Changing a nanobody, one mutant at a time, against a helical bundle

A tryptophan sits at the heart of this site, its broad aromatic ring exposed on a helix among greasy and charged neighbors. It belongs to a four helix bundle protein from Methanomicrobia, and the binder facing it was a nanobody, a single antibody domain that touches its target mainly through loops called CDRs. Structures and outcomes alike were computed, not measured: each change in binding described here is the verdict of a structure prediction model scoring that variant's interface.

Target sequence: MEGGVKMGFLSLDGIFKQRRTRYEMSEDEKFYLMNCSDLLAEIMSVIDGVVVMHDFFWEKVGEGKYEKEMRKCGDAAKSTLSQAEYIKAPDRFKEMHEHLVKGLKYLEDSYKESVVYLADRQREHIARAIELALLGSAELRDGNRQWEKVKAKAKKEGSE

Starting nanobody: QVQLVESGGGSVQAGGSLRLSCAASGSTLSDYTVGWFRQAPGKEREGVAALIGGYTVTYYANSVKGRFTVSLDNAKNTVYLQMNSLKPEDTALYYCAARPGFSLWILAEDAYKYWGQGTQVTVSA

Modelled complex:
């Protein structure tokens, strides 16, 4: 498991388990959560691409394979970000969605920096790519924190 | 197996400085990510700073950025946390933690496998 982060990072499993909750959501809210659910595999793929960067930097995997995989991950990040930016978030989920979009922007920039490394081989690009990935993960964690707040408030309102 | 021992805690007045040390045995920290965490009374433990040993990459929580600096002395196999401009809200039990390799979730406590026992920092007004 990626650094034991299953519960300390955006809990997309929590989003999907919410389909069994008793509290009422508007049709716009249900639609929003379904759109996020449809993106889940793509979001996880973008995050998993960080493993490819790690393998290259630690194990010196061949550069041709690294370039192909990193460009593929960068294209996926760009596509996923575009889809997330297109989704209109209802007021209750606005803060969560802003963190999601910002996190994906940072991850796309991280992959762009990794590709720049391939052009000039300057190690500063590796350090920058890692820094950008860490900023992206921090935003995704903040988004999950906002989601947890939405869930807690909805449960309190439902039991009142 | 990595064993971590923190030291350098103590009491200081606001505006002062302290340097915490995290000495490791069993493995070389240059192959690890090392994080510093703190827990104030009644609060959840939070990550404050981290260093990826294989790269010149550090990361800081917003609450300490610009005041705290993390560094690694490979010869002593020790990570330091230099804490400047200390505030009463920095009062906490400070822990160092380590994991092999790289982690995306660098300030999340569940990303770390090895933990020290902690050292107390108290900042008086």
């Amino acid at each position: 498991m990626e650094g034991g982060v299953k519960m300390g990072f955006l809990s997309l499993d929590g989003i999907f388990k919410q389909r069994r909750t008793r509290y009422e959501m508007s049709e716009d809210e249900k639609f929003y959560l379904m759109n996020c659910s449809d993106l889940l595999a793509e979001i996880m793929s973008v995050i998993d691409g960080v493993v490819v960067m790690h393998d290259f930097f630690w194990e010196k995997v061949g550069e041709g394979k690294y370039e192909k995989e990193m460009r593929k991950c960068g294209d996926a990040a760009k596509s996923t970000l575009s889809q997330a930016e297109y989704i209109k978030a209802p007021d209750r989920f606005k803060e969560m969605h802003e963190h999601l979009v910002k996190g994906l922007k940072y991850l796309e920039d991280s992959y762009k920096e990794s590709v720049v490394y391939l052009a000039d081989r300057q190690r500063e690009h590796i350090a920058r790519a890692i820094e950008l990935a860490l900023l992206g993960s921090a935003e995704l964690r903040d988004g999950n924190r906002q989601w947890e707040k939405v869930k807690a408030k909805a449960k309190k309102e439902g039991s009142e | 197996q990595v064993q971590l021992v923190e030291s350098g805690g103590g009491s200081v007045q606001a505006g002062g400085s302290l340097r915490l040390s995290c000495a490791a045995s069993g493995s070389t920290l240059s192959d690890y990510t090392v994080g510093w965490f703190r827990q104030a009374p009644g609060k959840e433990r939070e990550g404050v700073a981290a260093l990826i040993g294989g790269y010149t990459v550090t990361y800081y929580a917003n609450s300490v950025k610009g005041r705290f600096t993390v560094s690694l002395d490979n010869a002593k196999n020790t990570v330091y946390l230099q804490m400047n401009s200390l505030k009463p809200e920095d009062t906490a039990l400070y822990y160092c933690a380590a994991r092999p390799g790289f982690s995306l979730w660098i300030l999340a406590e569940d990303a770390y496998k090895y933990w020290g026992q902690g050292t107390q920092v108290t900042v008086s007004a």

Residues are numbered sequentially along each chain as shown. The tryptophan is the target's Trp58. Around it, on neighboring helices, lay Val50, His54, Ile126, Ala127, Ile130, Leu134 and Ser137, with Arg141 further along and a loop holding Gly4, Val5 and Lys6 at the edge. In the starting model, the binder's Tyr55, Val57 and Tyr59 reached this surface from CDR2, and Phe102, Leu104, Trp105 and Ile106 from CDR3. Each mutant below was built on the best design so far, called the template, and was compared with it. The starting nanobody was the first template.

1. The first mutant carried four changes: Ser30→Asp in CDR1, and Gly101→Ala, Phe102→Asn and Ile106→Leu in CDR3. It ranked far lower than the template, which was kept. In the template, Phe102 lay against the target's Val50, His54 and Ile130, Ile106 against Leu134, and Gly101 only brushed His54; Ser30 had no lasting contact. The model could not place any of the replacements with confidence. Trading an aromatic ring for polar Asn may have cost greasy contact, but the four changes cannot be separated.

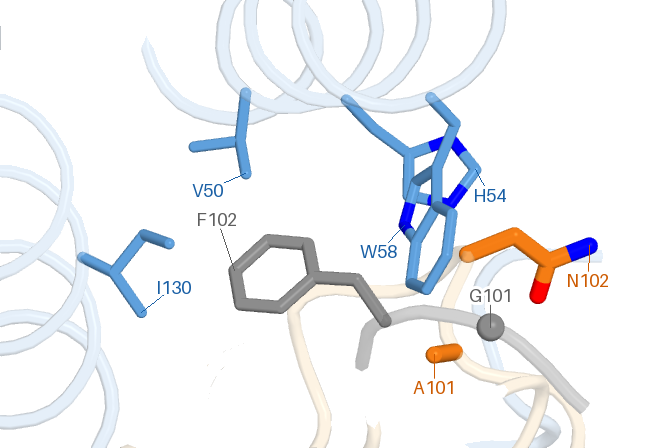
Phe102→Asn and Gly101→Ala laid onto the earlier design's pose, with the old side chain gray, the new one orange and the target's Val50, His54, Trp58 and Ile130 blue. Throughout, dashed lines are the polar contacts of just the one model drawn; the text follows the consensus of the predictions, so the two can differ.

2. Asp31→Ser in CDR1, Ile52→Gly in CDR2, and Phe102→Pro and Tyr112→Gly in CDR3 came together next. This mutant was a much poorer predicted binder, and the template stayed as it was. Ile52 had lightly touched the target's Ile130 and Leu134, while Phe102 held its place against Val50, His54 and Ile130. Asp31 and Tyr112 had no steady partner. No reliable placement was predicted for the new residues. Gly and Pro offer less greasy surface than Ile and Phe, which may have contributed.

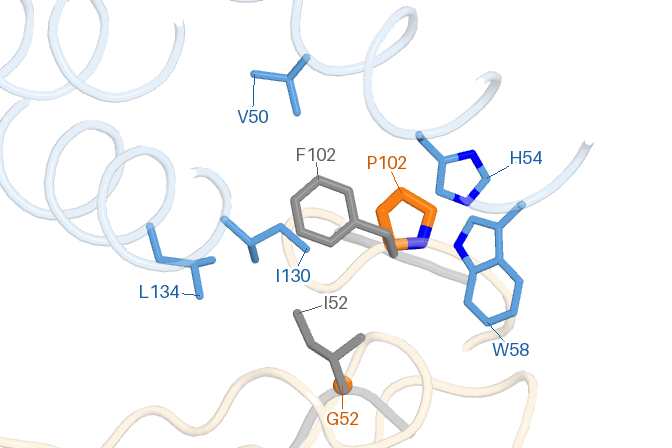
Phe102→Pro and Ile52→Gly laid onto the earlier design's pose, with the target's Val50, His54, Trp58, Ile130 and Leu134.

3. Two CDR3 changes followed, Gly101→Val and Ala108→Gln. Together they were predicted to be highly damaging, so neither was carried forward. Both original residues were small and made only glancing contact, Gly101 with the target's His54 and Ala108 with Arg141. The mutant's interface was not modelled with confidence, so its contacts could not show which change did the harm. Both new side chains were larger, and added bulk is one possible cause.

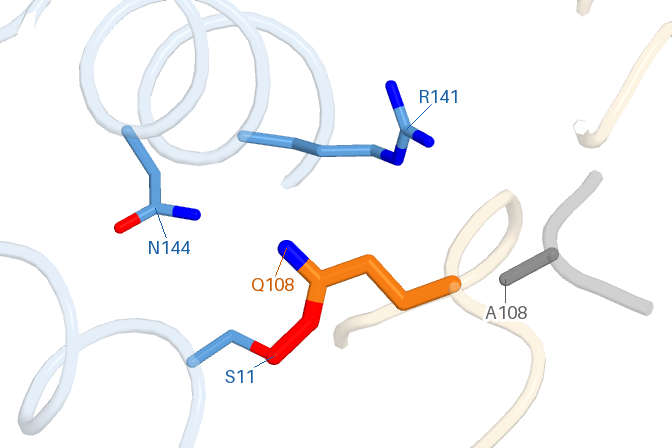
Ala108→Gln near the target's Ser11, Arg141 and Asn144.

4. Tyr59→Arg in CDR2 was paired with Asp110→Ala in CDR3. The pair was inferior by the score, and the template was retained. Tyr59 had rested on the target's Leu134 and Leu135, and Asp110 had lightly met the loop residues Gly4, Val5 and Lys6. Neither replacement settled into a trustworthy position. A charged Arg is an unlikely match for two leucines, and Ala removed an acid from beside Lys6; either could have mattered.

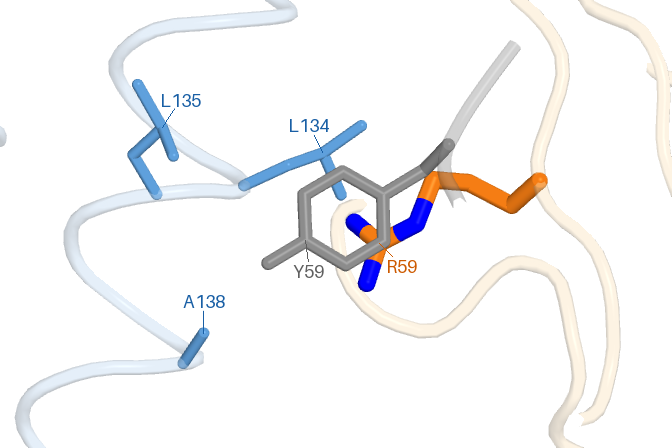
Tyr59→Arg near the target's Leu134, Leu135 and Ala138.

5. Asp110→Arg was made alone. The mutant ranked lower than the template, and Asp110 stayed. Here the result belongs to one residue: the acid that had skimmed the target's Gly4, Val5 and Lys6 became a base, and the model gave it no dependable placement. A positive side chain near positively charged Lys6 would be expected to be repelled, where Asp could have been mildly attracted.

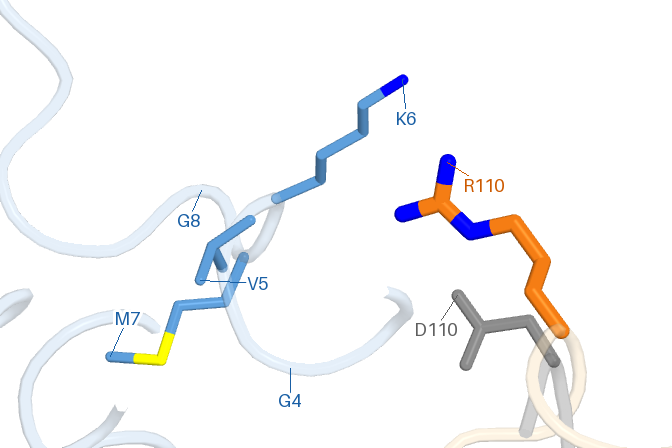
Asp110→Arg near the target's Gly4, Val5, Lys6, Met7 and Gly8.

6. The next mutant also held a single CDR3 change, Ala111→Tyr. It was a poorer predicted binder, so Ala111 was kept. The small Ala had done little more than graze the target's Val5, and the Tyr that replaced it was not confidently positioned. A large aromatic ring may have been too bulky for this edge of the interface, although the contacts alone do not prove it.

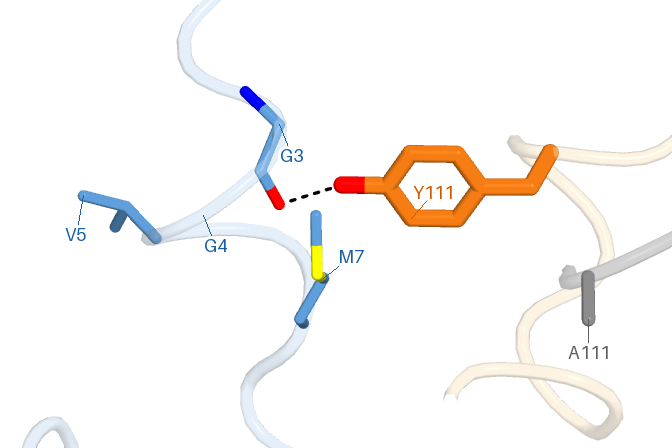
Ala111→Tyr near the target's Gly3, Gly4, Val5 and Met7.

7. Four changes were then combined: Ser30→Arg in CDR1, with Gly101→Thr, Ser103→Ala and Ala108→Ser in CDR3. The set was predicted to be damaging, and the template did not change. None of the original residues was a major anchor. Gly101 brushed the target's His54, Ser103 lightly met Gly3 and Leu134, Ala108 just reached Arg141, and Ser30 had no steady contact. With no confident placement for the replacements, the contacts do not explain the drop.

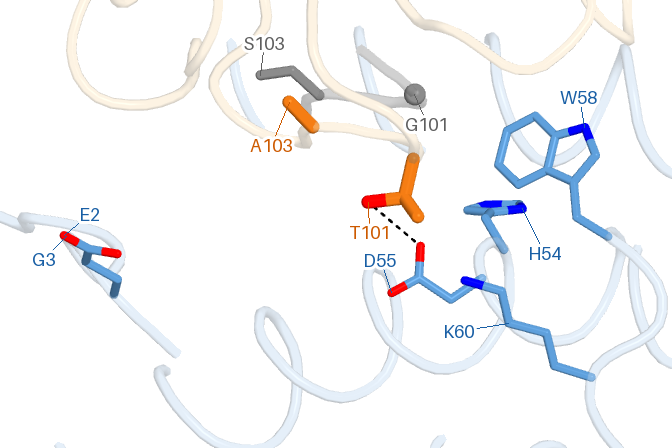
Gly101→Thr and Ser103→Ala near the target's Glu2, Gly3, His54, Asp55, Trp58 and Lys60.

8. Asp110→Leu returned to the position facing the target's loop, again as a lone change. By the score it was far inferior to the template, and Asp110 remained. Leu is greasy and uncharged, so it gave up any attraction between Asp110 and the target's Lys6, and its own position was not predicted with confidence. Loss of the acid is a reasonable inference, and it also fits the earlier Arg at this position.

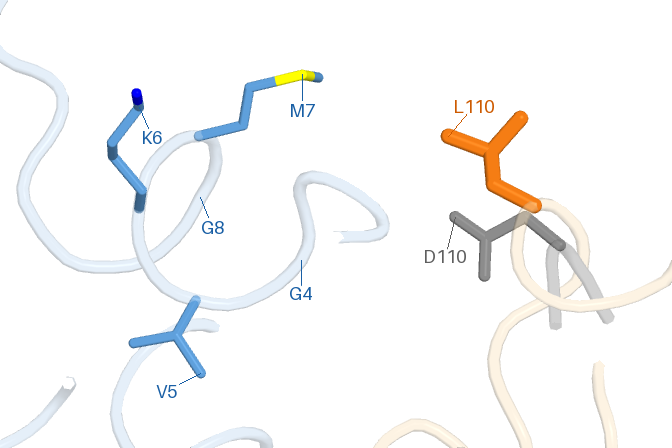
Asp110→Leu near the target's Gly4, Val5, Lys6, Met7 and Gly8.

9. Val57→Met and Tyr59→Phe in CDR2 were joined by Arg99→Ile and Tyr112→Leu in CDR3. This mutant ranked far lower, and all four changes were dropped. Val57 had nestled against the target's Ala127, Ile130 and Glu131, and Tyr59 against Leu134 and Leu135, whereas Arg99 and Tyr112 had no stable contact. The new arrangement was too uncertain to read. Met and Phe are both greasy, so lost greasiness at the interface is not an obvious explanation, and the cause stays open.

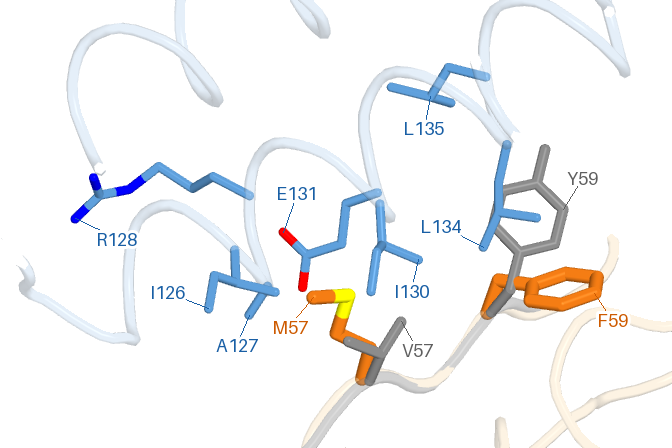
Val57→Met and Tyr59→Phe laid onto the earlier design's pose, with the target's Ile126, Ala127, Arg128, Ile130, Glu131, Leu134 and Leu135.

10. Leu104→Ile and Ile106→Tyr altered two greasy CDR3 residues at once. The mutant was a much poorer predicted binder, and the template held. Leu104 had sat against the target's Val50, Ala133 and Ser137, with its backbone hydrogen-bonded to Ser137, while Ile106 covered Leu134. Neither new side chain was placed reliably. Tyr is bigger than Ile and may have fitted poorly, but the pair does not show which change mattered more.

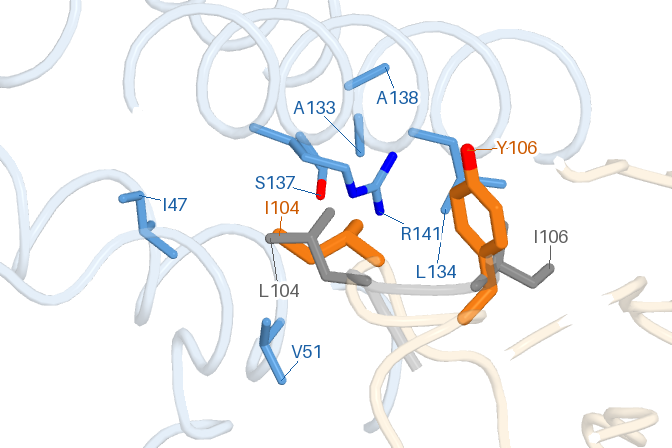
Leu104→Ile and Ile106→Tyr near the target's Ile47, Val51, Ala133, Leu134, Ser137, Ala138 and Arg141.

11. Ala108→Glu was a single change in CDR3. It was superior by the score and became the new template. The old Ala had merely skirted the target's Arg141; the Glu was modelled lying against that residue and forming a salt bridge with it. Opposite charges attract, which probably explains the predicted gain, and no other change shared the credit.

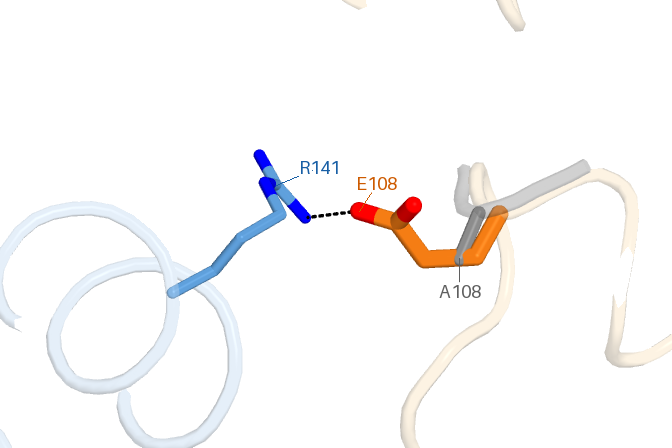
Ala108→Glu near the target's Arg141.

12. With Glu108 in place, Ile52→Val in CDR2 was combined with Gly101→Lys in CDR3. The mutant ranked higher, and both changes joined the template. Ile52 had only lightly touched Ile130, but Val52 was modelled against both Trp58 and Ile130. Lys101 replaced a glancing touch on Asp55 with contact to Trp58 and a salt bridge to Glu59. Elsewhere, the backbone of the binder's Gly54 gained a hydrogen bond to Arg123, and Phe102 reached Leu134. The new charge pair probably helped, though Val52 may have contributed too.

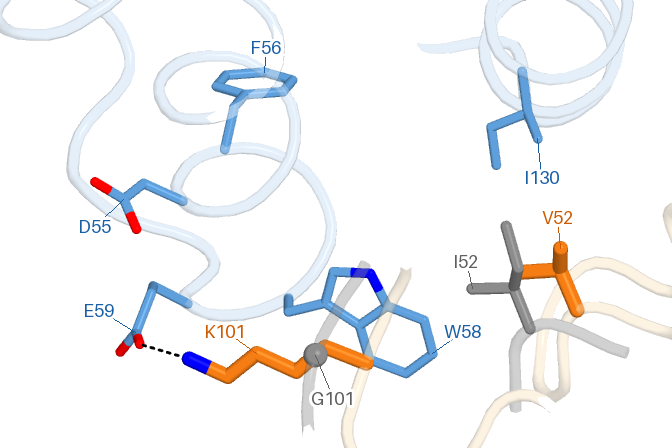
Gly101→Lys and Ile52→Val near the target's Asp55, Phe56, Trp58, Glu59 and Ile130.

13. Tyr59→Phe was tested again, now beside Glu108→Arg. The result was a poorer predicted binder, so Tyr59 and Glu108 were retained. Phe59 still lay on Leu134 and also touched Leu135. Glu108, which had touched Lys6 and bridged to Arg141, gave way to an Arg with no lasting contact, and Val52 lost its hold on Ile130. Arg facing the target's Arg141 brings like charges together, a likely but not isolated reason for the decline.

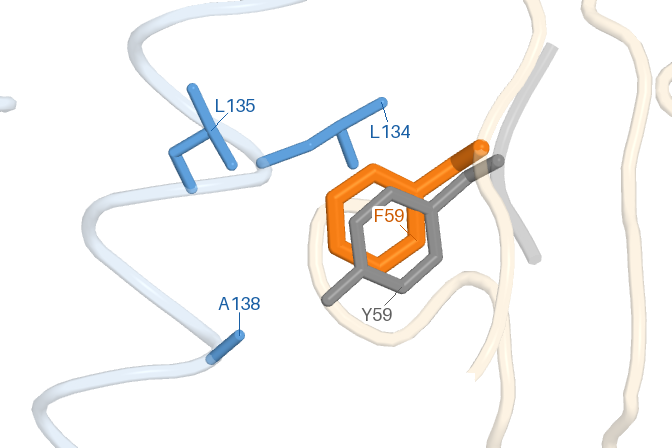
Tyr59→Phe near the target's Leu134, Leu135 and Ala138.

14. Four CDR3 changes came next: Leu104→Phe, Ile106→Val, Asp110→Glu and Ala111→Glu. As a set they were predicted to be advantageous, and all four entered the template. Phe104 kept Leu104's contacts with Val50, Ala133 and Ser137, including the backbone hydrogen bond, and added Ile47, Leu107 and Leu140. Val106 stayed on Leu134. Glu110 lost the faint touch on Lys6, and Glu111 just reached Gly4. Nearby, Trp105 gained Leu140 and Glu108 lay more fully on Arg141. The larger aromatic ring plausibly helped, but the set was never split.

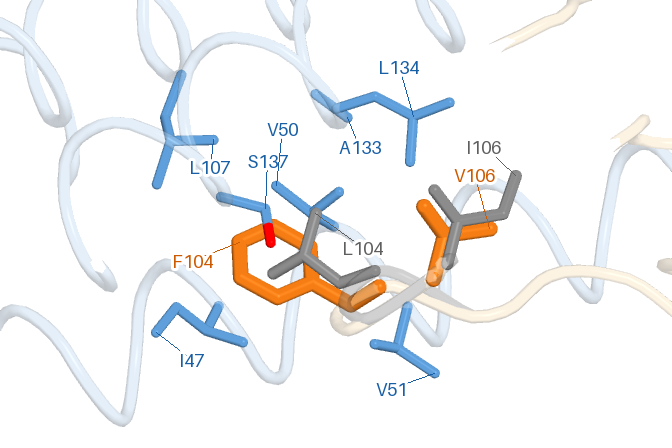
Leu104→Phe and Ile106→Val near the target's Ile47, Val50, Val51, Leu107, Ala133, Leu134 and Ser137.

15. Tyr55→Glu changed one CDR2 residue of this new template. It was predicted to be severely damaging, and Tyr55 was restored. The Tyr had spread over the target's Trp58, Arg123, Ile126, Ala127 and Ile130, while Glu had no confidently modelled position. A charged side chain suits a mostly greasy patch poorly, and the nearby Arg123 evidently did not compensate.

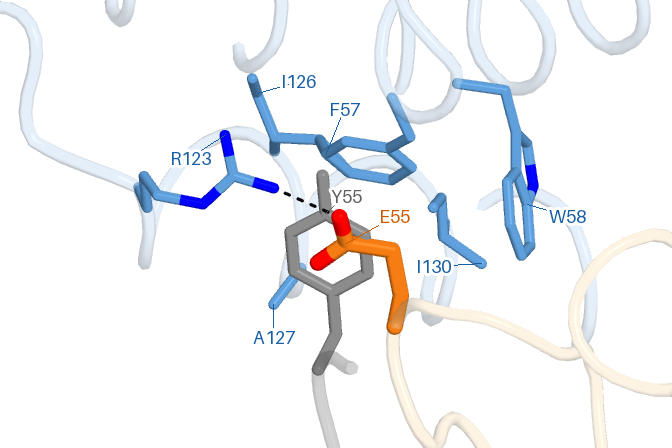
Tyr55→Glu near the target's Phe57, Trp58, Arg123, Ile126, Ala127 and Ile130.

16. Tyr59→Trp, also in CDR2, was made alone. The mutant ranked far lower, and the template kept Tyr59. Trp59 touched more of the target than Tyr59 had, adding Leu135 and Ala138 to Leu134, and Phe102 gained Val51. Yet Val52 lost Ile130, Tyr55 lost Arg123 and Ile126, and the binder's Glu111 came near the target's Glu2, a like charge. The larger ring may have disturbed its neighbors, though the contacts do not fully account for so large a drop.

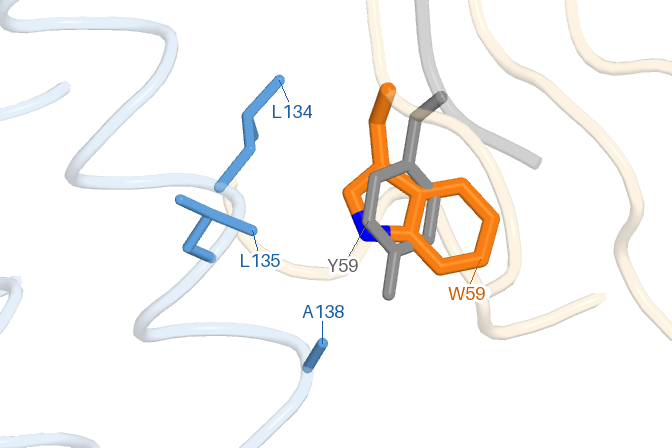
Tyr59→Trp near the target's Leu134, Leu135 and Ala138.

The best design was therefore the template formed in paragraph 14. It carried Ile52→Val, Gly101→Lys, Leu104→Phe, Ile106→Val, Ala108→Glu, Asp110→Glu and Ala111→Glu, and was a far better predicted binder than the starting nanobody. Its interface was modelled with only moderate confidence.

Final nanobody: QVQLVESGGGSVQAGGSLRLSCAASGSTLSDYTVGWFRQAPGKEREGVAALVGGYTVTYYANSVKGRFTVSLDNAKNTVYLQMNSLKPEDTALYYCAARPKFSFWVLEEEEYKYWGQGTQVTVSA

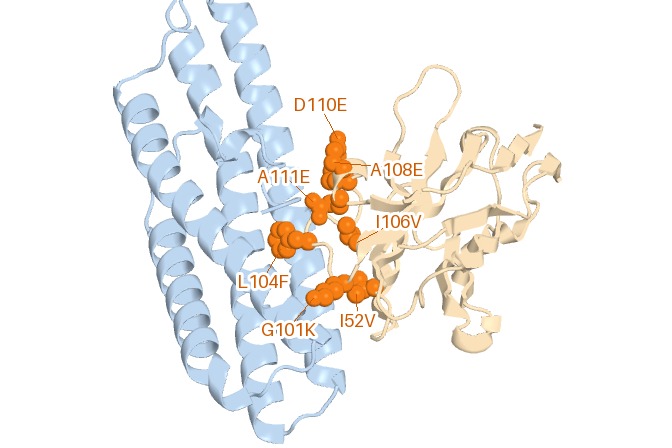
The whole final complex, with the target pale blue, the binder pale orange and the side chains that differ from the start shown as orange spheres.

What this target wanted, according to the predictions, was a greasy and aromatic center with well-matched charges around it. In CDR2, they favored Tyr at 55, over Trp58 and the Ile126 to Ile130 stretch, and Tyr at 59, on Leu134; Trp there was worse alone, and Phe or Arg fared badly in company. Val57 was best left alone, though Met was tried only within a group. Val52 was favored alongside Lys101.

In CDR3, the predictions favored an aromatic residue at 102, a large greasy one at 104, with Phe the best seen, and a compact greasy one at 106, where Val was accepted. The evidence at all three came from combined changes. Glu108, opposite Arg141, had the clearest support because it gained by itself. Lys101, opposite Glu59, was favored only as part of a pair.

The predictions argued against a charge at position 55, a base at 108, and losing the acid at 110, where Arg and Leu each failed alone and Glu was accepted within a set. They also disfavored Tyr at 111. Finally, Trp59 showed that more contacts at one position did not guarantee a better predicted binder.